User: A lone phenylalanine stands out in the binding site of this target, a putative HTH-type transcriptional regulator from Clostridia. What suits a 94-residue minibinder to this surface?

Target: MERIHNLKAEFFKALAHPTRVRIIELLRHGERCVCELMEELELEQPNISQHLAVLRKQDIVEATKDGLRVIYRIKDPRIVTLLDLAGEIIAREIAETMALMQGFNKGKTK

Starting binder: SGERRRAIVAVMRTVKDLLSALAASLVETGGDDPQEQRMVARLQRLVRDGRDAFADLEDAPDEDFSDAADPLLAELEKVNAEIVAIRRFRRANQ

Co-folded model of the target and the binder:
Amino acid sequence: MERIHNLKAEFFKALAHPTRVRIIELLRHGERCVCELMEELELEQPNISQHLAVLRKQDIVEATKDGLRVIYRIKDPRIVTLLDLAGEIIAREIAETMALMQGFNKGKTK
Amino acid sequence: SGERRRAIVAVMRTVKDLLSALAASLVETGGDDPQEQRMVARLQRLVRDGRDAFADLEDAPDEDFSDAADPLLAELEKVNAEIVAIRRFRRANQ
């Protein structure tokens, strides 16, 4: 049965956009209203609403109304842990690239 | 050798651009924890004090290239190390 692999793929597709990664990072310290997210991301409401809908469909974020404001928050904080691990992988690849450049550079001088 | 030097410099530019983007994200999403704020401030200084010397590096004589490149690589390594430290601190303090 490959249904679980498809569910995982759809979940990761929700993360596969720089704006959506930034939304999650802005929410890591607590909930934000849509207006705050629009300001920080310099996005118009239709654009940010599309991204928030993608995240909400996958249960990554949830929304509540507070009067005229719509408040978003992370539903499961482990999403931040996942992004931090991705950042560590990227940083390790960068470190390996720099080490190769140093070795390549030293080999040249001999 | 000119082609090899240009390739190395292009990779260094790419690495610098990636580290700058990662640093900007960490600054943008920083919290109120005093220790995290100090780490972010150190990261900002490392990025600010970094030199954009890639044109000088491309123009350096072949015999000087390694000596000119090593300090720039060391600067990039310091930035990356601080980024890693901040990400680990945040994860440990969630």

Model: Every structure and binding outcome here is computed, not measured. The starting binder has no reliable placement on the target. It serves as the running best until a design improves on it.

User: Does p.Leu18Arg weaken or strengthen the binder's grip?

Model: It strengthens the predicted grip and is carried forward. The binder now takes a definite position, with Arg18 in its first helix against target Ile94. Arginine's long stem may cover that hydrophobic residue while its charged tip stays exposed.

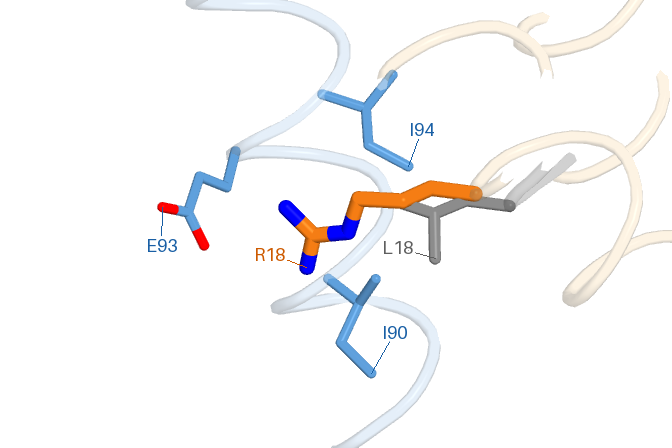
Binder p.Leu18Arg is shown with the old side chain gray, the new one orange, and target Ile90, Glu93 and Ile94 blue. Here and below, any dashes link polar atoms that lie close in one sampled model; the description keeps to bonds found in a majority of the models.

User: Classify p.Arg18Pro as affinity-enhancing, affinity-reducing or neutral.

Model: Affinity-reducing, by prediction, so Arg18 stays. Arginine rests on target Ile94, whereas proline leaves the binder's placement uncertain. Lacking a backbone amide hydrogen, proline probably disrupts the first helix.

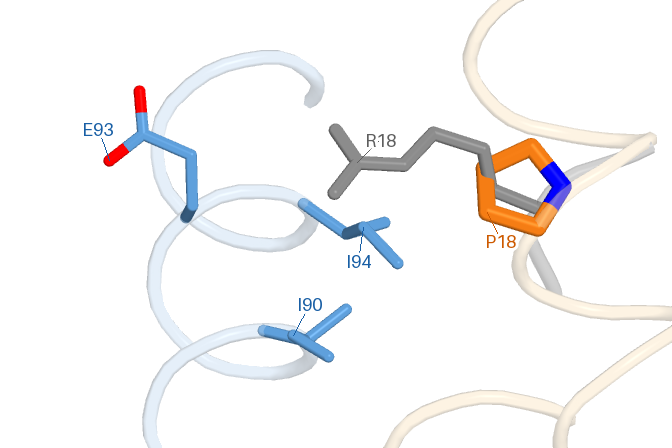
Binder p.Arg18Pro appears with target Ile90, Glu93 and Ile94.

User: Would a design with p.Gly30Ala and p.Ala69Phe bind more weakly or strongly than the running best?

Model: More strongly, the predictions suggest, and both are kept. Binder loop position 30 only grazes target His29 either way. In the third helix, Ala69 has no lasting contact, but Phe69 lies against target Met101 and Asn105, while binder Leu73 loses Met101. Aromatic rings suit methionine, though neither mutation is tested alone.

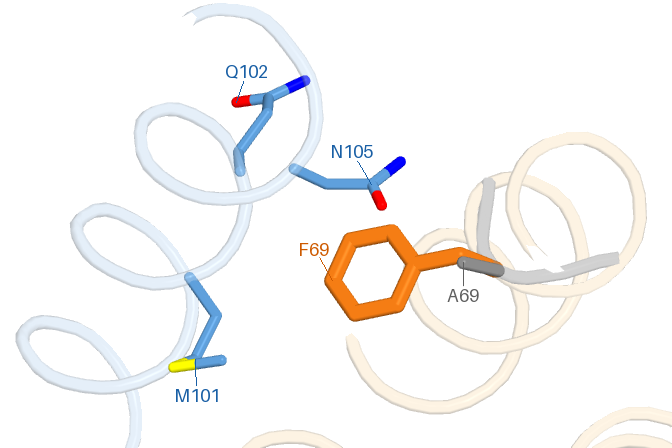
Binder p.Ala69Phe appears with target Met101, Gln102 and Asn105.

User: Tell me whether p.Leu19Phe affects binding.

Model: It isn't predicted to, so Leu19 stays. This first-helix leucine touches target Ile94, and phenylalanine also reaches Met98. Binder Val15 gains target Ile94, but binder Asn80 loses Met98, so the bulk may simply redistribute packing.

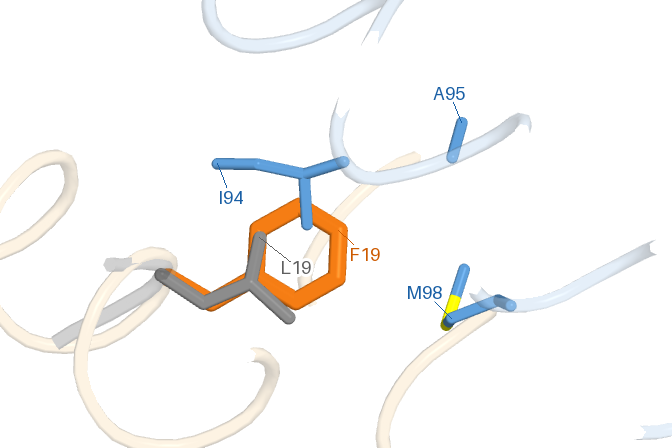
Binder p.Leu19Phe appears with target Ile94, Ala95 and Met98.

User: Does p.Arg90Ala loosen or tighten the grip?

Model: It greatly loosens the predicted grip, so Arg90 stays. This third-helix arginine lies near target Arg28, another positive charge, yet with alanine the binder cannot be placed reliably. That contact doesn't explain the loss, since removing repulsion should help.

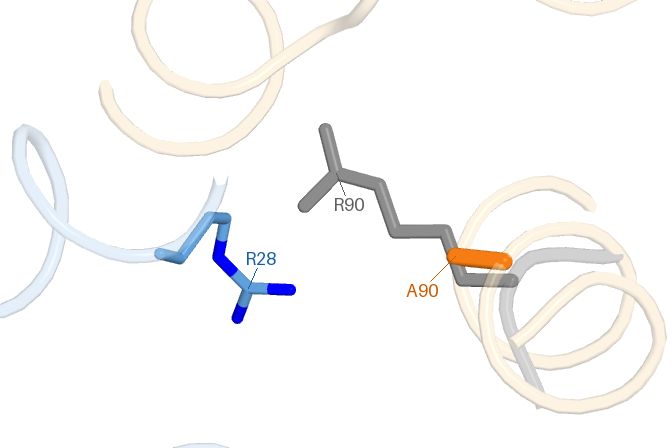
Binder p.Arg90Ala is laid onto the earlier design's pose beside target Arg28.

User: Is p.Arg87Leu affinity-enhancing, affinity-reducing or neutral?

Model: Strongly affinity-enhancing in the predictions, and it joins the running best. Arg87, in the binder's third helix, touches target Gly87 and hydrogen-bonds to its backbone. Leucine nestles against target Asp84, Gly87 and Glu88.

Glycine leaves a hollow on a helix, and leucine plausibly fills it better, letting the binder settle. Elsewhere, binder Arg88 gains a salt bridge to target Glu88, binder Asn80 a hydrogen bond to target Ala91's backbone, and binder Ser66 a backbone hydrogen bond to target Asn105.

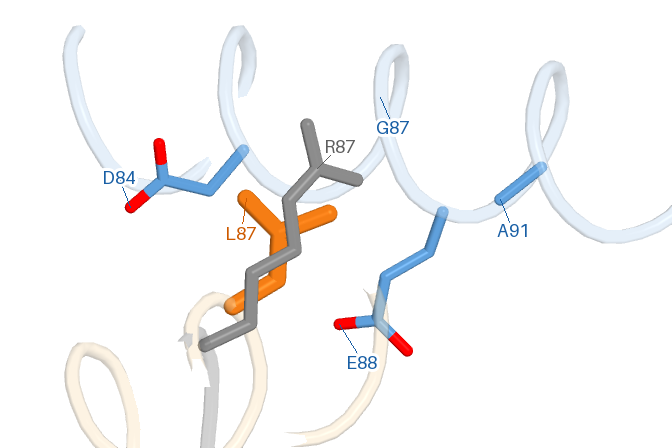
Binder p.Arg87Leu appears with target Asp84, Gly87, Glu88 and Ala91.

User: Would p.Thr29Ser make binding weaker or stronger?

Model: Probably neither; predicted binding is roughly equal, and Thr29 stays. Both first-helix residues touch target Glu25 and hydrogen-bond through the backbone to target His29, so threonine's methyl seems dispensable. Binder Ser66 loses its backbone bond to target Asn105.

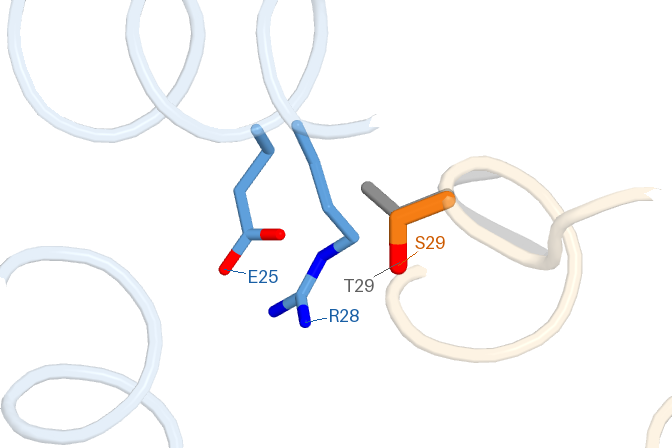
Binder p.Thr29Ser appears with target Glu25 and Arg28.

User: Tell me whether p.Arg4Val with p.Gln94Ser affects binding.

Model: Modelled binding hardly changes, and neither is kept. In the first helix, valine replaces a hydrogen bond to target Phe104's backbone with packing on that residue. At the binder's tail, serine only brushes target Thr81, where glutamine makes a hydrogen bond. Binder Ser66 loses both bonds to target Asn105. Gains and losses may cancel.

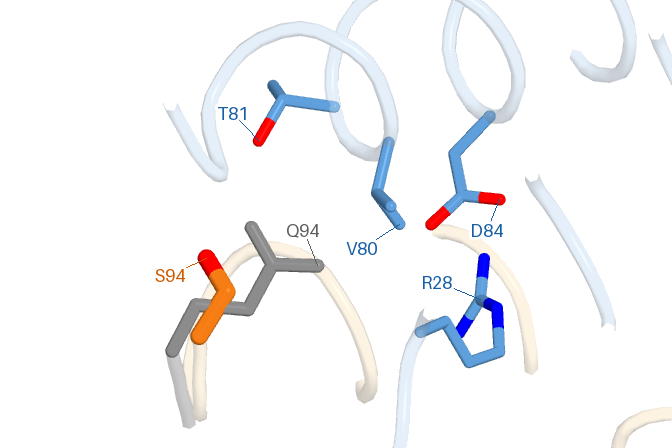
Binder p.Gln94Ser appears with target Arg28, Val80, Thr81 and Asp84.

User: Does p.Thr29Gln weaken or strengthen the grip?

Model: Neither; the computed grip is essentially unchanged, so Thr29 remains. Glutamine keeps threonine's contacts, leans on target Arg28, and hydrogen-bonds to target Glu25 and Arg28. Binder Ser25 and Gln94 gain bonds to target Glu25 and Asp84 respectively, while binder Ser66 loses both of its own. Exposed hydrogen bonds may earn little because water competes for them.

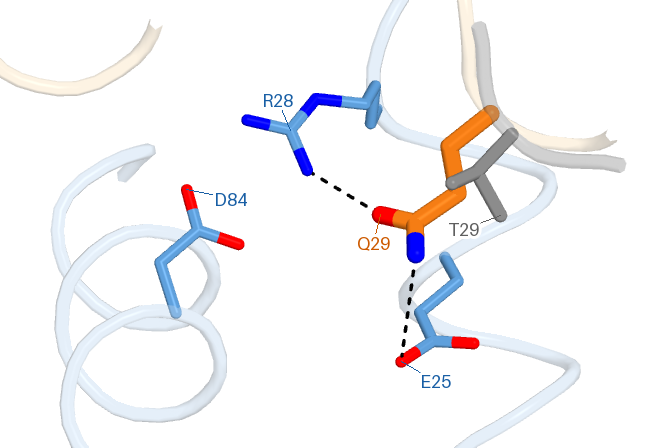
Binder p.Thr29Gln appears with target Glu25, Arg28 and Asp84.

User: Classify p.Asp70Ala by its effect on affinity.

Model: Neutral, as modelled, and it isn't kept. Asp70 in the binder's third helix hydrogen-bonds to target Asn105. Alanine makes no persistent contact, and binder Ser66 also loses both bonds there, suggesting that this polar cluster contributes little.

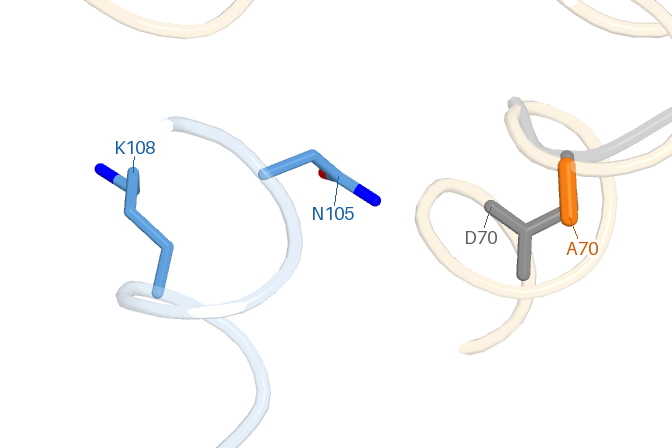
Binder p.Asp70Ala appears with target Asn105 and Lys108.

User: Would the p.Glu77Lys design bind more weakly or more strongly?

Model: About equally, by prediction, so Glu77 stays. Either third-helix side chain lies on target Met98, probably through its carbon stem, whatever the charge. Lysine adds a hydrogen bond to target Gln102, while binder Ser66 loses its backbone bond.

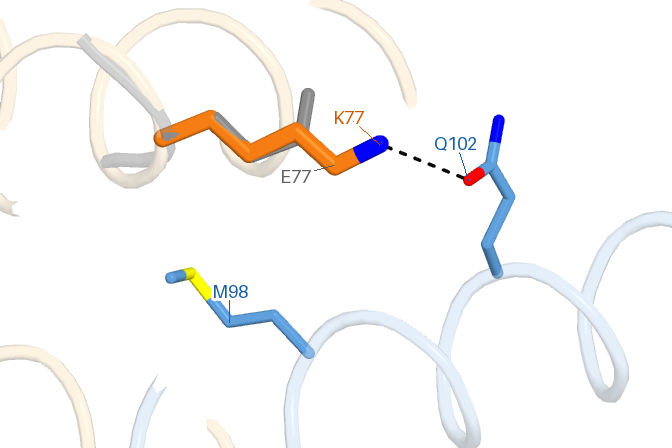
Binder p.Glu77Lys appears with target Met98 and Gln102.

User: Does p.Gln94Met affect binding?

Model: It isn't expected to, and Gln94 remains. The binder's terminal residue trades a hydrogen bond with target Thr81 for packing against target Pro77, and binder Ser66 loses both bonds. With glutamine, serine and methionine all tolerated, this tail seems an unlikely anchor.

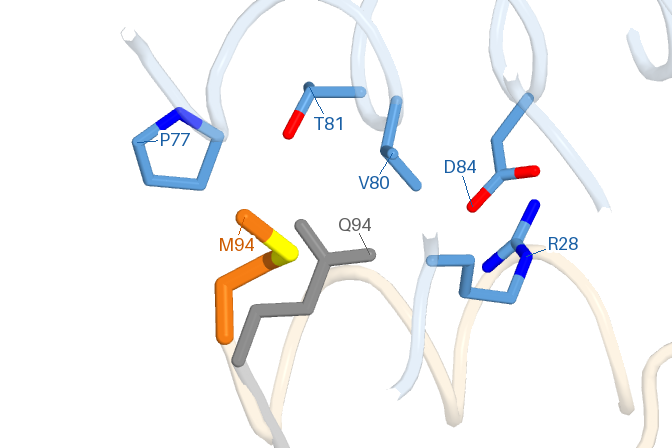
Binder p.Gln94Met appears with target Arg28, Pro77, Val80, Thr81 and Asp84.

User: Does p.Met12Ala loosen or tighten the grip?

Model: Neither, in the predictions, and Met12 stays. This first-helix methionine presses on target Met101, which alanine scarcely reaches. Binder Ile8 also loses that contact, but binder Leu73 regains it, perhaps compensating.

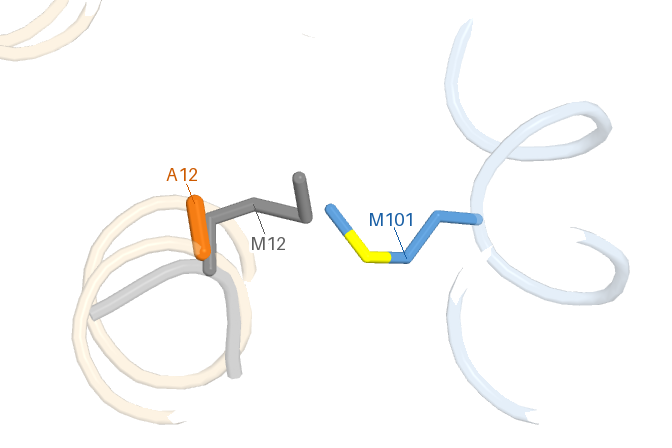
Binder p.Met12Ala appears with target Met101.

User: Classify p.Arg4Thr as enhancing, reducing or neutral for affinity.

Model: Predicted neutral, so Arg4 stays. Like valine, threonine rests against target Phe104 instead of bonding to its backbone, and binder Ser66 loses its backbone bond. Either way of meeting the phenylalanine appears adequate.

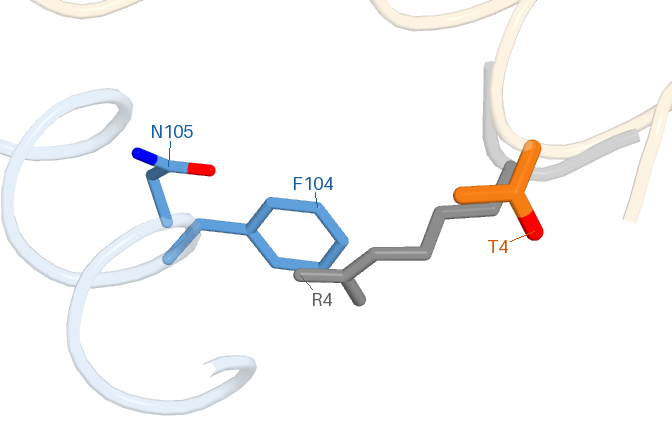
Binder p.Arg4Thr appears with target Phe104 and Asn105.

User: Would p.Ser66Asn leave binding weaker or stronger than in the running best?

Model: Probably neither, as computed, so Ser66 stays. This third-helix serine hydrogen-bonds to target Asn105 through backbone and side chain, whereas asparagine only skims it. A salt bridge that the running best makes between binder Arg18 and target Glu93 also disappears, apparently at little cost.

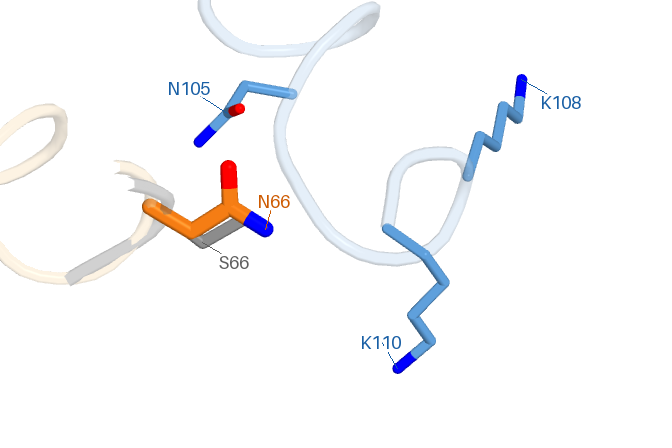
Binder p.Ser66Asn appears with target Asn105, Lys108 and Lys110.

User: Tell me whether p.Glu28Lys affects binding.

Model: It doesn't appear to in the predictions, and Glu28 remains. Reversing this first-helix charge removes a salt bridge to target Arg22, leaving faint contact with target Glu40. Binder Gln94 gains packing on target Thr81, and binder Ser66 loses its backbone bond. The bridge may be too exposed to matter much.

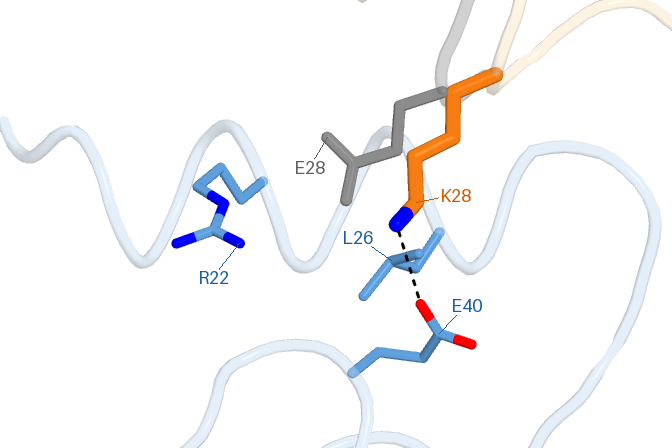
Binder p.Glu28Lys appears with target Arg22, Leu26 and Glu40.

User: Do p.Gly31Ser and p.Ser66Pro together weaken or strengthen the grip?

Model: The predicted grip is essentially unchanged, and neither is kept. Binder loop position 31 gives up its backbone hydrogen bond to target His29, and position 66 its bonds to target Asn105, each retaining a light touch. Binder Arg18 loses its salt bridge too. Proline may be tolerated here because it sits near the start of a helix.

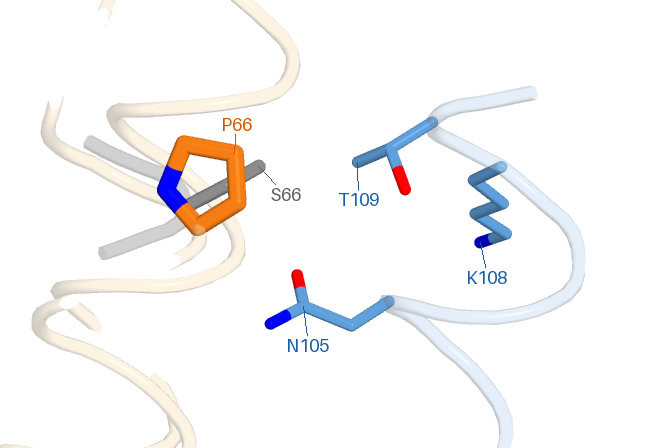
Binder p.Ser66Pro appears with target Asn105, Lys108 and Thr109.

User: Which design is best overall?

Model: The one carrying p.Leu18Arg, p.Gly30Ala, p.Ala69Phe and p.Arg87Leu. It has a confidently modelled interface and is predicted to bind far better than the start.

Its sequence: SGERRRAIVAVMRTVKDRLSALAASLVETAGDDPQEQRMVARLQRLVRDGRDAFADLEDAPDEDFSDAFDPLLAELEKVNAEIVAILRFRRANQ

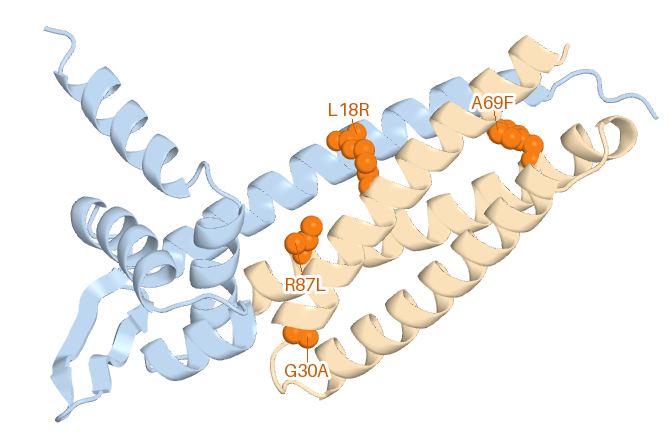
The whole complex shows the target in pale blue and the binder in pale orange, with side chains that differ from the start as orange spheres.

User: What does this target want from a binder?

Model: The predictions favor two helices packed along the target's stretch from Asp84 to Asn105. The clearest binder preferences are leucine at 87, over target Gly87; arginine at 18, against target Ile94; and arginine at 90. In the best design, binder Arg90 lies against target Arg28 and forms a salt bridge with target Asp84, which may explain its importance.

An aromatic ring at binder position 69, on target Met101, is favored in company with binder Ala30. Binder Val15, Leu19 and Leu22 provide further hydrophobic cover, though their individual worth is unresolved.

The predictions argue against proline at binder position 18 and against trimming Arg90 to alanine merely because a like charge is nearby. Adding or removing peripheral hydrogen bonds and salt bridges makes little computed difference.